# Substitutions in a minibinder against ribosome-binding factor A

The target is ribosome-binding factor A: MNIRRKRGLEKEISRIIGTAILLEVKNEKIRNLVTVKSVNLSPDARYADVIMSILDYKQNINKEKLLEELNKLKGFFRKKVGENLEIRYTPEIRIHLDDSVEYSVKISKILKEAIATVNIDSEE

The starting binder is: GEPEPEFSEEFQEEMEREMRKMKKIARRYDSFEDFLEFIRKVSGDLDDEIVAFLRKLFIEAKEQQ

The two are predicted to dock like this:
């Protein structure tokens, strides 16, 4: 598989899983806590490594339990990928959590920039 | 490697404040696409992870109205 096709599939898998989390996952903790950061297809396309960011600035998330719950959804995610991509063999889904400070700081920076451009004092 | 530093109480409080203010701003827009366009004008290109976060924030803002 060439690099352009690999990157295109990774982006599509990321969108499919992200949309499924937003619209079809009923567990509110999962839906509100995780975002797909990236997808990496193995060279043989048998596995899709899905990196999910968590927004844990309050430091109150049990990451082992969250990953356990996400792993129960691997079959569901694989089904969504197979239904939404025209591929002969749907890759197996492997889920990894990323709780880096970098994500939270990036979010904060974007929020601050947008807030600075708007007059919130007219909120009355 | 060493574990990531924990977030200070000050950062946590600031983030909560920023989230509340952003939800107020988001409520001013009828569609997520218009809200996203505003953020892009301010911050430039946004990766898909950040767009997904903003979509969740926008939905929450409308639900809590």
């Amino acid at each position: 598989m060439n690099i352009r096709r690999k990157r295109g599939l990774e982006k599509e898998i990321s969108r499919i899983i992200g949309t499924a989390i937003l619209l079809e996952v009923k567990n509110e903790k999962i839906r509100n806590l995780v975002t797909v950061k990236s997808v990496n297809l193995s060279p043989d396309a048998r596995y899709a490594d899905v990196i999910m960011s968590i927004l844990d600035y309050k430091q109150n998330i049990n990451k082992e339990k969250l990953l356990e719950e996400l792993n129960k959804l691997k079959g569901f995610f694989r089904k969504k990928v197979g239904e939404n991509l025209e591929i002969r063999y749907t890759p197996e889904i492997r889920i990894h959590l990323d709780d880096s400070v970098e994500y939270s700081v990036k979010i904060s920076k974007i929020l601050k920039e947008a807030i600075a451009t708007v007059n919130i004092d007219s909120e009355e | 490697g060493e574990p990531e530093p924990e977030f200070s109480e000050e950062f946590q409080e600031e983030m909560e404040r920023e989230m509340r203010k952003m939800k107020k701003i988001a409520r001013r827009y009828d569609s997520f696409e218009d809200f996203l366009e505003f953020i892009r004008k301010v911050s430039g290109d946004l990766d898909d992870e950040i767009v997904a976060f903003l979509r969740k924030l926008f939905i929450e803002a409308k639900e809590q109205q």

Every verdict on binding comes from a prediction of the interface, so structures and outcomes alike are computed rather than measured.

## Candidate 1: F7I/E16V/E60P

Binder F7, in the opening loop, rests against target Y57, Q59, V101 and S104. On the binder's helices, E16 (helix 1) touches target Y57 and forms a salt bridge with K58, while E60 (helix 3) grazes target N32. What does F7I/E16V/E60P do?

Prediction: Predicted binding is essentially unchanged, and the starting design stays. I7 loses target S104, V16 keeps only Y57, and P60 makes no lasting contact. New hydrogen bonds, from binder K24 to target S122 and binder K56 to the target R31 backbone, may offset these losses.

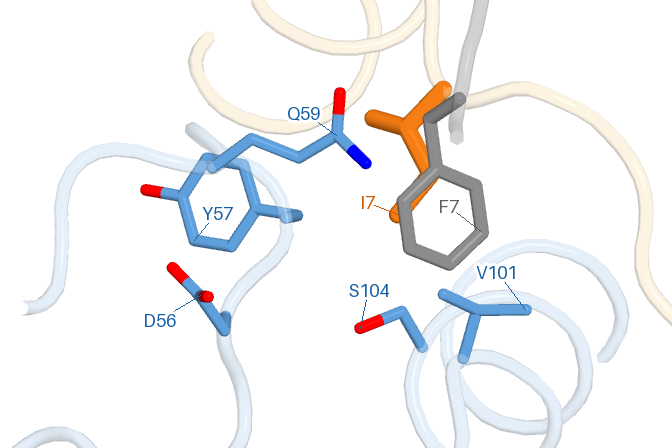
F7I is shown near target Y57, Q59, V101 and S104, with the old side chain gray, the new one orange and target residues blue. The close-ups each come from a single predicted structure, whose polar contacts are dashed; only those that persist from model to model count as bonds in the text.

## Candidate 2: F7Q/E16V

F7Q puts a polar amide in place of the ring lying against target Y57, Q59, V101 and S104, and E16V removes the charge paired with target K58. How does the binder fare?

Prediction: Modelled binding stays about the same, and neither substitution is kept. Q7 has no stable partner, V16 touches target Y57, and binder R55 leaves target L22. Both the ring and the salt bridge appear dispensable.

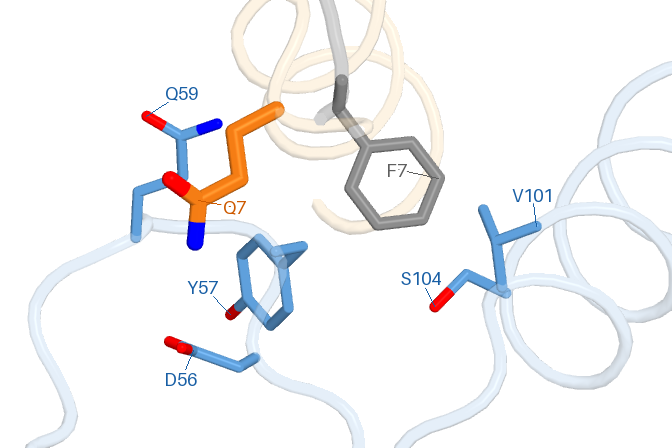
F7Q is shown with target Y57, Q59, V101 and S104.

## Candidate 3: E6Q/M15G/D47L

Binder M15, on helix 1, nestles among target Y57, S104, I107 and S108. In the binder's loops, E6 brushes target Q59 and D47 forms a salt bridge with target K106. What follows from E6Q/M15G/D47L?

Prediction: Predicted binding is greatly reduced, and the candidate is dropped. The binder cannot be placed reliably, so its new contacts are unknown. Glycine removes a nonpolar side chain and tends to loosen helices, and leucine cannot pair with lysine's charge. Either could contribute.

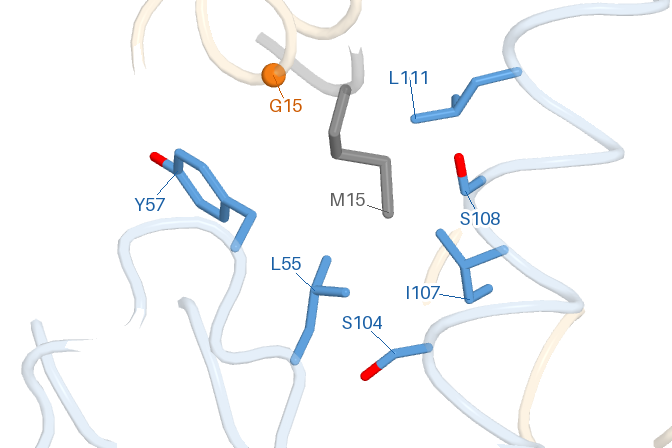
M15G is shown with target Y57, S104, I107 and S108.

## Candidate 4: K24N

Binder K24, on helix 1, has no consistent contact with the target. Does replacing it with a shorter, neutral asparagine matter?

Prediction: Computed binding is effectively unchanged, so K24 stays. N24 also lacks a partner, which probably explains the indifference, although binder E6 now settles against target Q59.

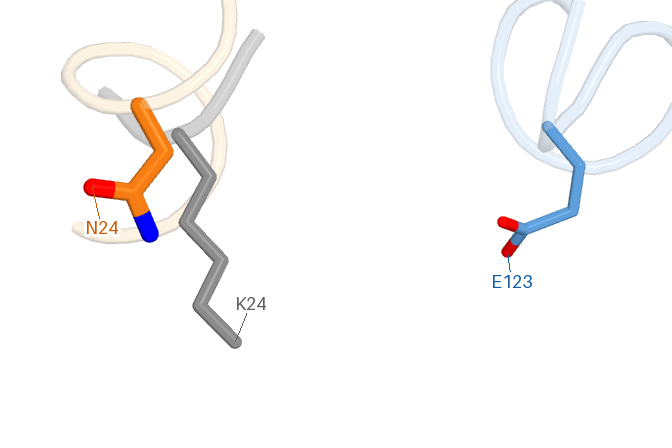
K24N is shown with target E123.

## Candidate 5: E49D/K56E/E60W

On binder helix 3, E49 touches target T35, K37 and Y103 and hydrogen-bonds to S53. Binder K56 hydrogen-bonds to target T35 and the V34 backbone, and binder E60 skims target N32. What is the effect of E49D/K56E/E60W?

Prediction: The substitutions sharply reduce predicted binding and are discarded. No dependable arrangement of the complex emerges. K56E is a plausible cause, since a carboxylate cannot donate a hydrogen bond to a backbone carbonyl, but the shorter D49 and bulky W60 cannot be ruled out.

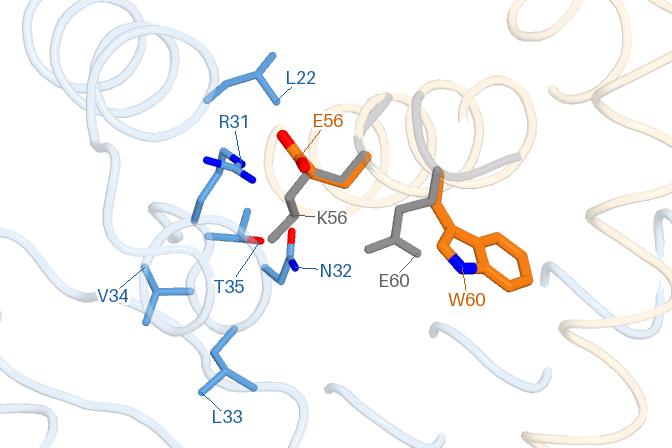
K56E and E60W are laid onto the earlier design's pose near target R31, N32, V34 and T35.

## Candidate 6: E16V/I25M/S43H

Binder E16 pairs with target K58, and binder I25, further along helix 1, lies against target I115, V118 and I120. On binder helix 2, S43 hydrogen-bonds to target E113. How does E16V/I25M/S43H compare?

Prediction: There is no appreciable change in predicted binding, and the starting design remains the best design so far. V16 touches target Y57 and K58 without a salt bridge, and M25 meets target A114 and V118. H43 keeps the bond to target E113 while reaching I110. Gains and losses may roughly cancel.

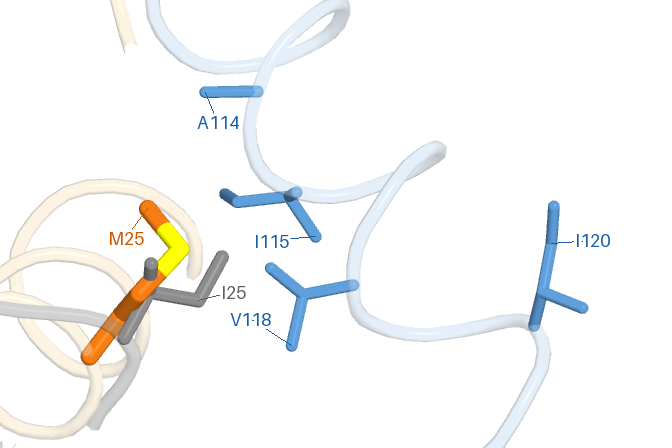
I25M is shown with target A114, I115, V118 and I120.

## Candidate 7: E49W

Binder E49 hydrogen-bonds to S53 on a target strand and contacts T35, K37 and Y103. What happens when a large tryptophan takes its place?

Prediction: Binding is predicted to be about the same, and E49 is retained. W49 gives up target S53 and T35 but lies against K37, Y103 and K106, while binder K56 gains a hydrogen bond to the target R31 backbone. The broad ring may compensate for the lost polar contact.

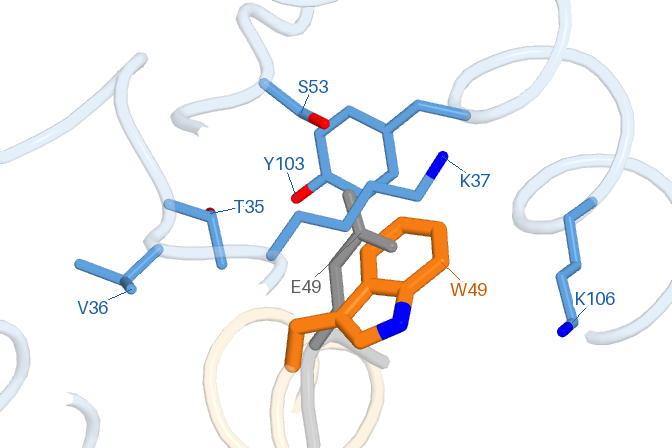
E49W is shown with target K37, S53, Y103 and K106.

## Candidate 8: E14Y/M15I

On helix 1, binder E14 forms a salt bridge with target K112, and its neighbour M15 reaches target Y57, S104, I107 and S108. What does E14Y/M15I do?

Prediction: Predicted binding is reduced, so the pair is set aside. Y14 only grazes target K112, I15 keeps just Y57, and binder E18 loses its hydrogen bond to target S108. Branched isoleucine probably lacks methionine's reach, though the lost salt bridge may also count.

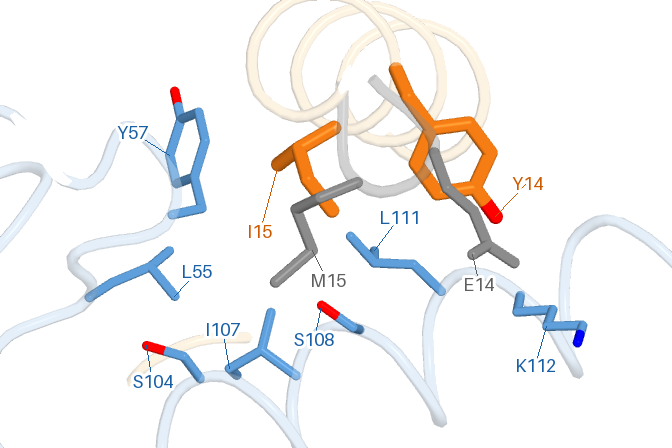
M15I and E14Y are shown with target Y57, S104, I107, S108 and K112.

## Candidate 9: M15R

Binder M15 spans the space between target Y57 and the helix bearing S104, I107 and S108. Arginine is also long and flexible, but charged. How does M15R fare alone?

Prediction: This substitution reduces modelled binding, and M15 stays. R15 touches only target Y57, and binder F7 comes away from target Y57, V101 and S104. Taken with the glycine and isoleucine candidates, this suggests that the site suits a side chain that is both long and nonpolar.

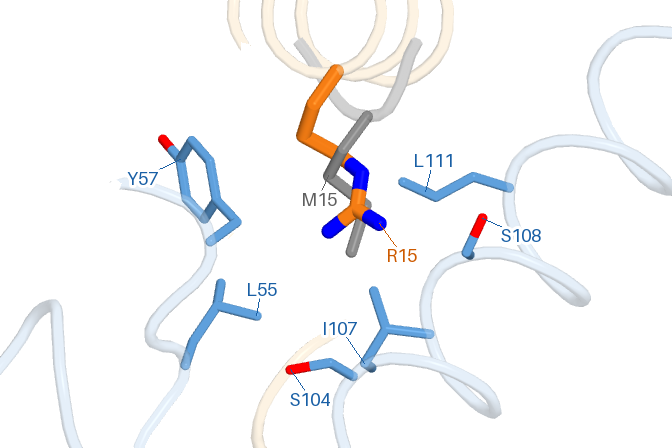
M15R is shown with target Y57, S104, I107 and S108.

## Candidate 10: F53V

Binder F53, on helix 3, sits against the hydrophobic target residues L55 and I107. What comes of exchanging it for a smaller valine?

Prediction: Predicted binding holds roughly level, and F53 remains. V53 keeps target I107 but loses L55. Elsewhere, binder V42 gains target A114 and binder K56 gains target L22, so small adjustments may absorb the loss of the ring.

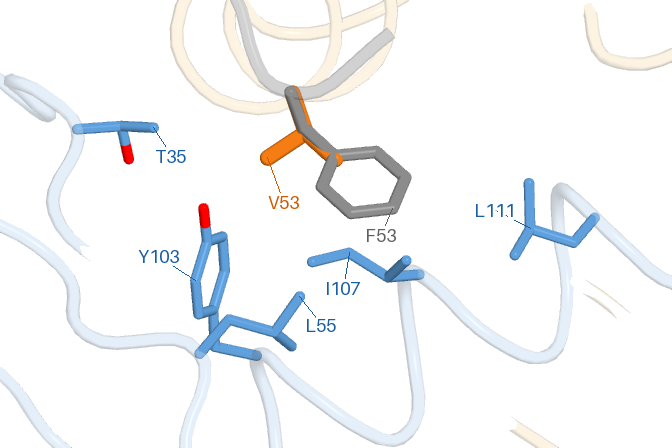
F53V is shown with target L55, I107 and L111.

## Candidate 11: Q12W/I25W/F53I

Binder Q12, on helix 1, lies along target loop residues Y57 and K58. Binder I25 meets target I115, V118 and I120, and binder F53 meets target L55 and I107. What is expected of Q12W/I25W/F53I?

Prediction: A large reduction in predicted binding rules this candidate out, and no trustworthy pose is available to explain it. Because position 53 tolerates valine, crowding by one or both tryptophans seems likelier than harm from isoleucine, but no substitution is isolated.

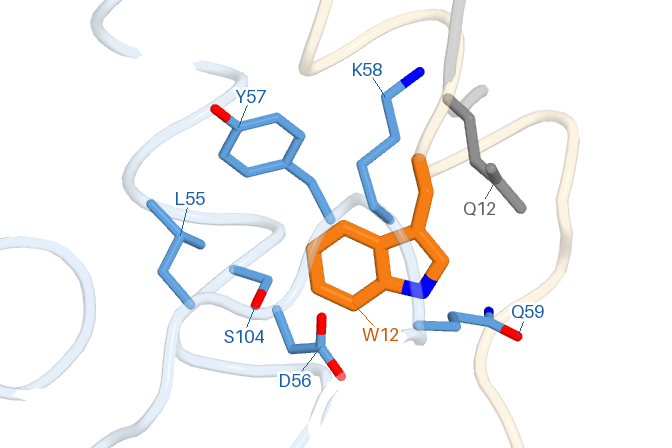
Q12W is shown with target Y57, K58 and Q59.

## Candidate 12: E18R

Binder E18, on helix 1, hydrogen-bonds to target S108 and rests against L111, K112 and I115. What does reversing its charge with E18R do?

Prediction: Predicted binding is improved, making this the best design so far. R18 keeps those contacts and adds a hydrogen bond to the target S108 backbone, while binder E49 gains a salt bridge with target K106. Arginine's reach and hydrogen-bond donors may outweigh two apparent costs: its charge sits near the positive target K112, and binder E14 loses its salt bridge to that lysine.

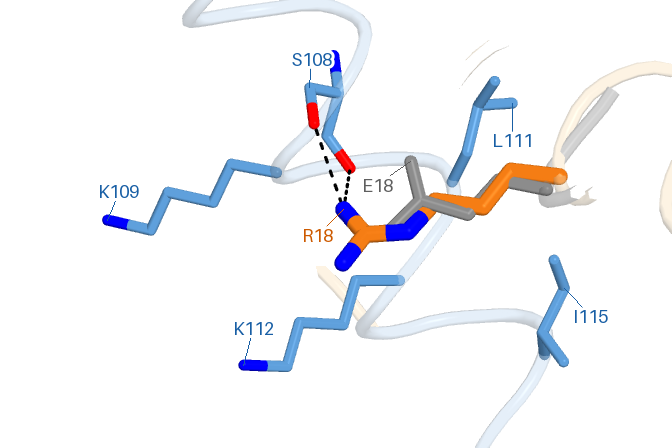
E18R is shown with target S108, L111, K112 and I115.

## Candidate 13: E16D/A52Q

In the design carrying R18, binder E16 touches target Y57 and pairs with K58, while A52 on binder helix 3 scarcely reaches target T35. What results from shortening one side chain and lengthening the other with E16D/A52Q?

Prediction: Together they improve computed binding, and both are carried forward. D16 keeps the salt bridge and hydrogen-bonds to target Y57. Q52 lies against target T35 and V36 and hydrogen-bonds to the V36 backbone, a natural role for an amide beside a strand. Either substitution could supply the gain.

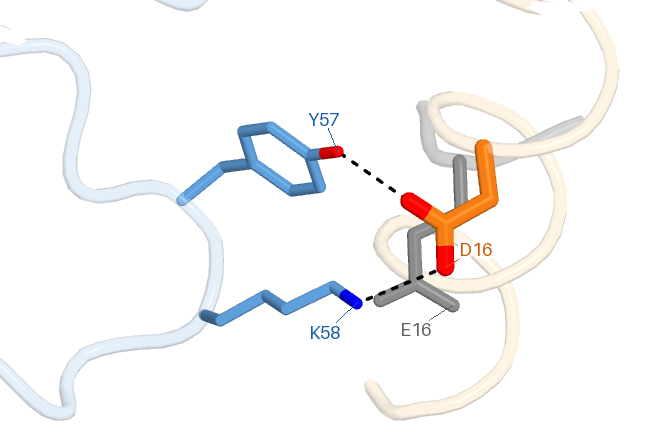
E16D is shown with target Y57 and K58.

## Candidate 14: M22L/R28Y/Q52T

On binder helix 1, M22 contacts target L111 and A114, and R28 brushes target V118, N119 and I120. Binder Q52 meets target T35 and bonds to the V36 backbone. How does M22L/R28Y/Q52T compare with the best design so far?

Prediction: Binding is predicted to be reduced, and none of these is kept. L22 loses target A114, Y28 rests on I120, and T52 touches only T35. The shorter reach at 22 or the missing backbone bond at 52 may be responsible.

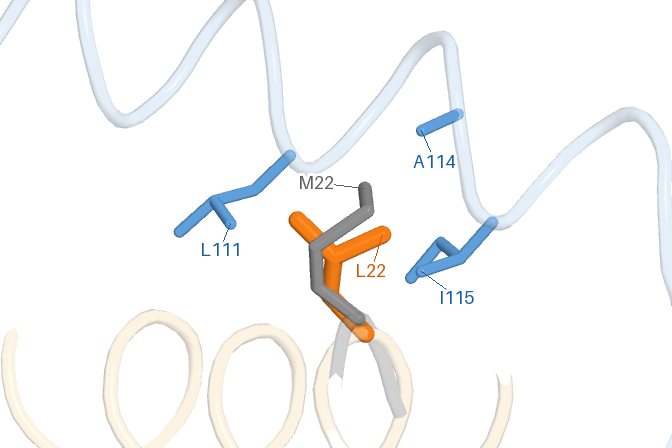
M22L is shown with target L111, A114 and I115.

## Candidate 15: F7L/S43H/E60Q

Binder F7 still lies against target Y57, Q59, V101 and S104. Binder S43 bonds to target E113, and binder E60 lightly touches target N32. What does F7L/S43H/E60Q bring?

Prediction: With improved predicted binding, this becomes the best design so far. L7 keeps target Q59 and V101, Q60 remains peripheral, and H43 holds the E113 bond. Both H43 and binder I50 gain contact with target I110. Covering that hydrophobic residue may help, but S43H brings no net gain in candidate 6 and cannot take sole credit.

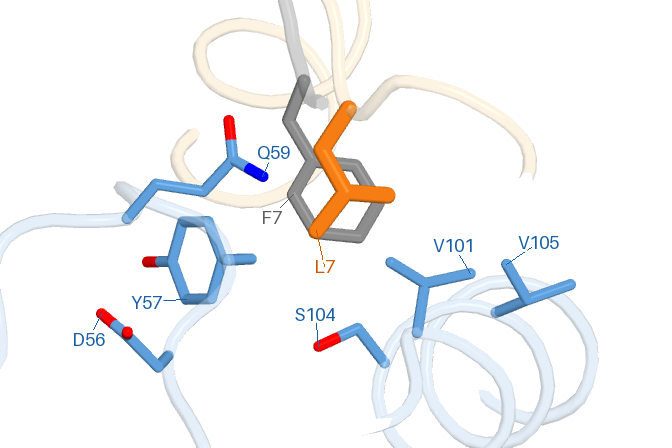
F7L is shown with target Y57, Q59, V101 and S104.

## Candidate 16: E49F/Q60K

Binder E49 now touches target K37 and Y103, hydrogen-bonds to S53 and forms a salt bridge with K106. Binder Q60 grazes target N32. What is the outcome of E49F/Q60K?

Prediction: Modelled binding is reduced, and the pair is rejected. F49 keeps target K37 and Y103 but loses the polar interactions, while K60 still only skims N32. Tryptophan is tolerated at 49 in the starting design, where E49 lacks the K106 salt bridge, so losing that bridge may matter here. The different ring or K60's charge could also contribute.

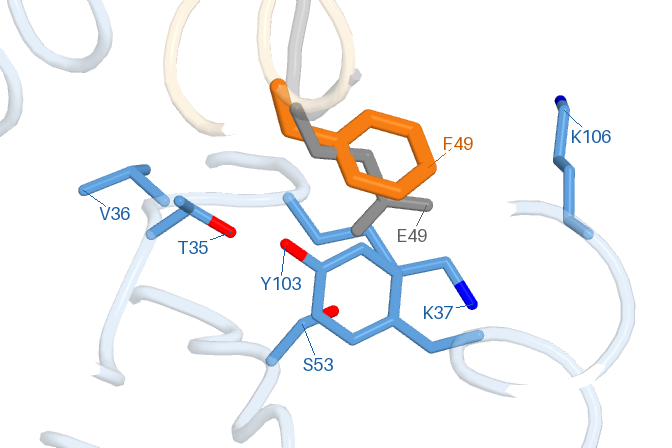
E49F is shown with target K37, S53, Y103 and K106.

## The design with F7L/E16D/E18R/S43H/A52Q/E60Q

Candidate 15 is the best overall, with a confidently modelled interface and greatly improved predicted binding relative to the start.

Its sequence is: GEPEPELSEEFQEEMDRRMRKMKKIARRYDSFEDFLEFIRKVHGDLDDEIVQFLRKLFIQAKEQQ

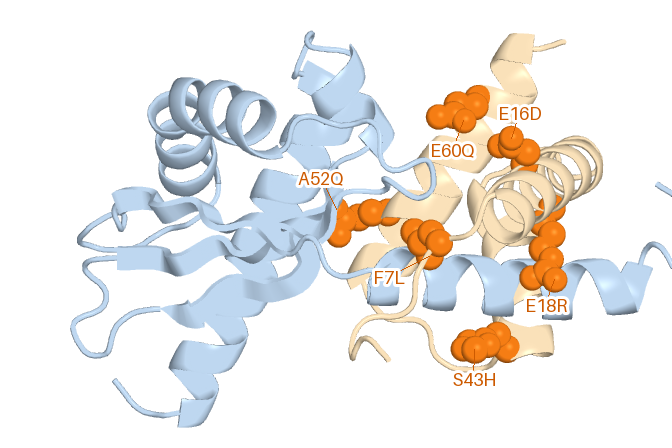
The whole final complex is shown with the target pale blue, the binder pale orange and side chains that differ from the start as orange spheres.

## What this target wants from a binder

The predictions favor nonpolar cover for target helix residues I107, I110, L111, A114, I115 and V118, supplied by binder M15, M19, M22, I25, F38, V42, I50 and F53. Methionine is preferred at 15, where it also reaches target Y57. Binder positions 7, 24 and 53 appear more forgiving.

Around this core, they favor hydrogen bonds to the target backbone: binder R18 to S108, Q52 to V36, and K56 to R31 and V34. Only R18 shows its benefit in isolation. The favored design also places acidic binder D16 beside target K58, binder D47 and E49 beside target K106, and binder H43 against target I110 and E113.

The predictions argue against arginine at binder position 15. Less certainly, because these substitutions come in groups, they disfavor glycine or isoleucine at 15, tryptophan at 12 or 25, shorter side chains at 22 or 52, an acid at 56, and giving up E49 once it pairs with target K106.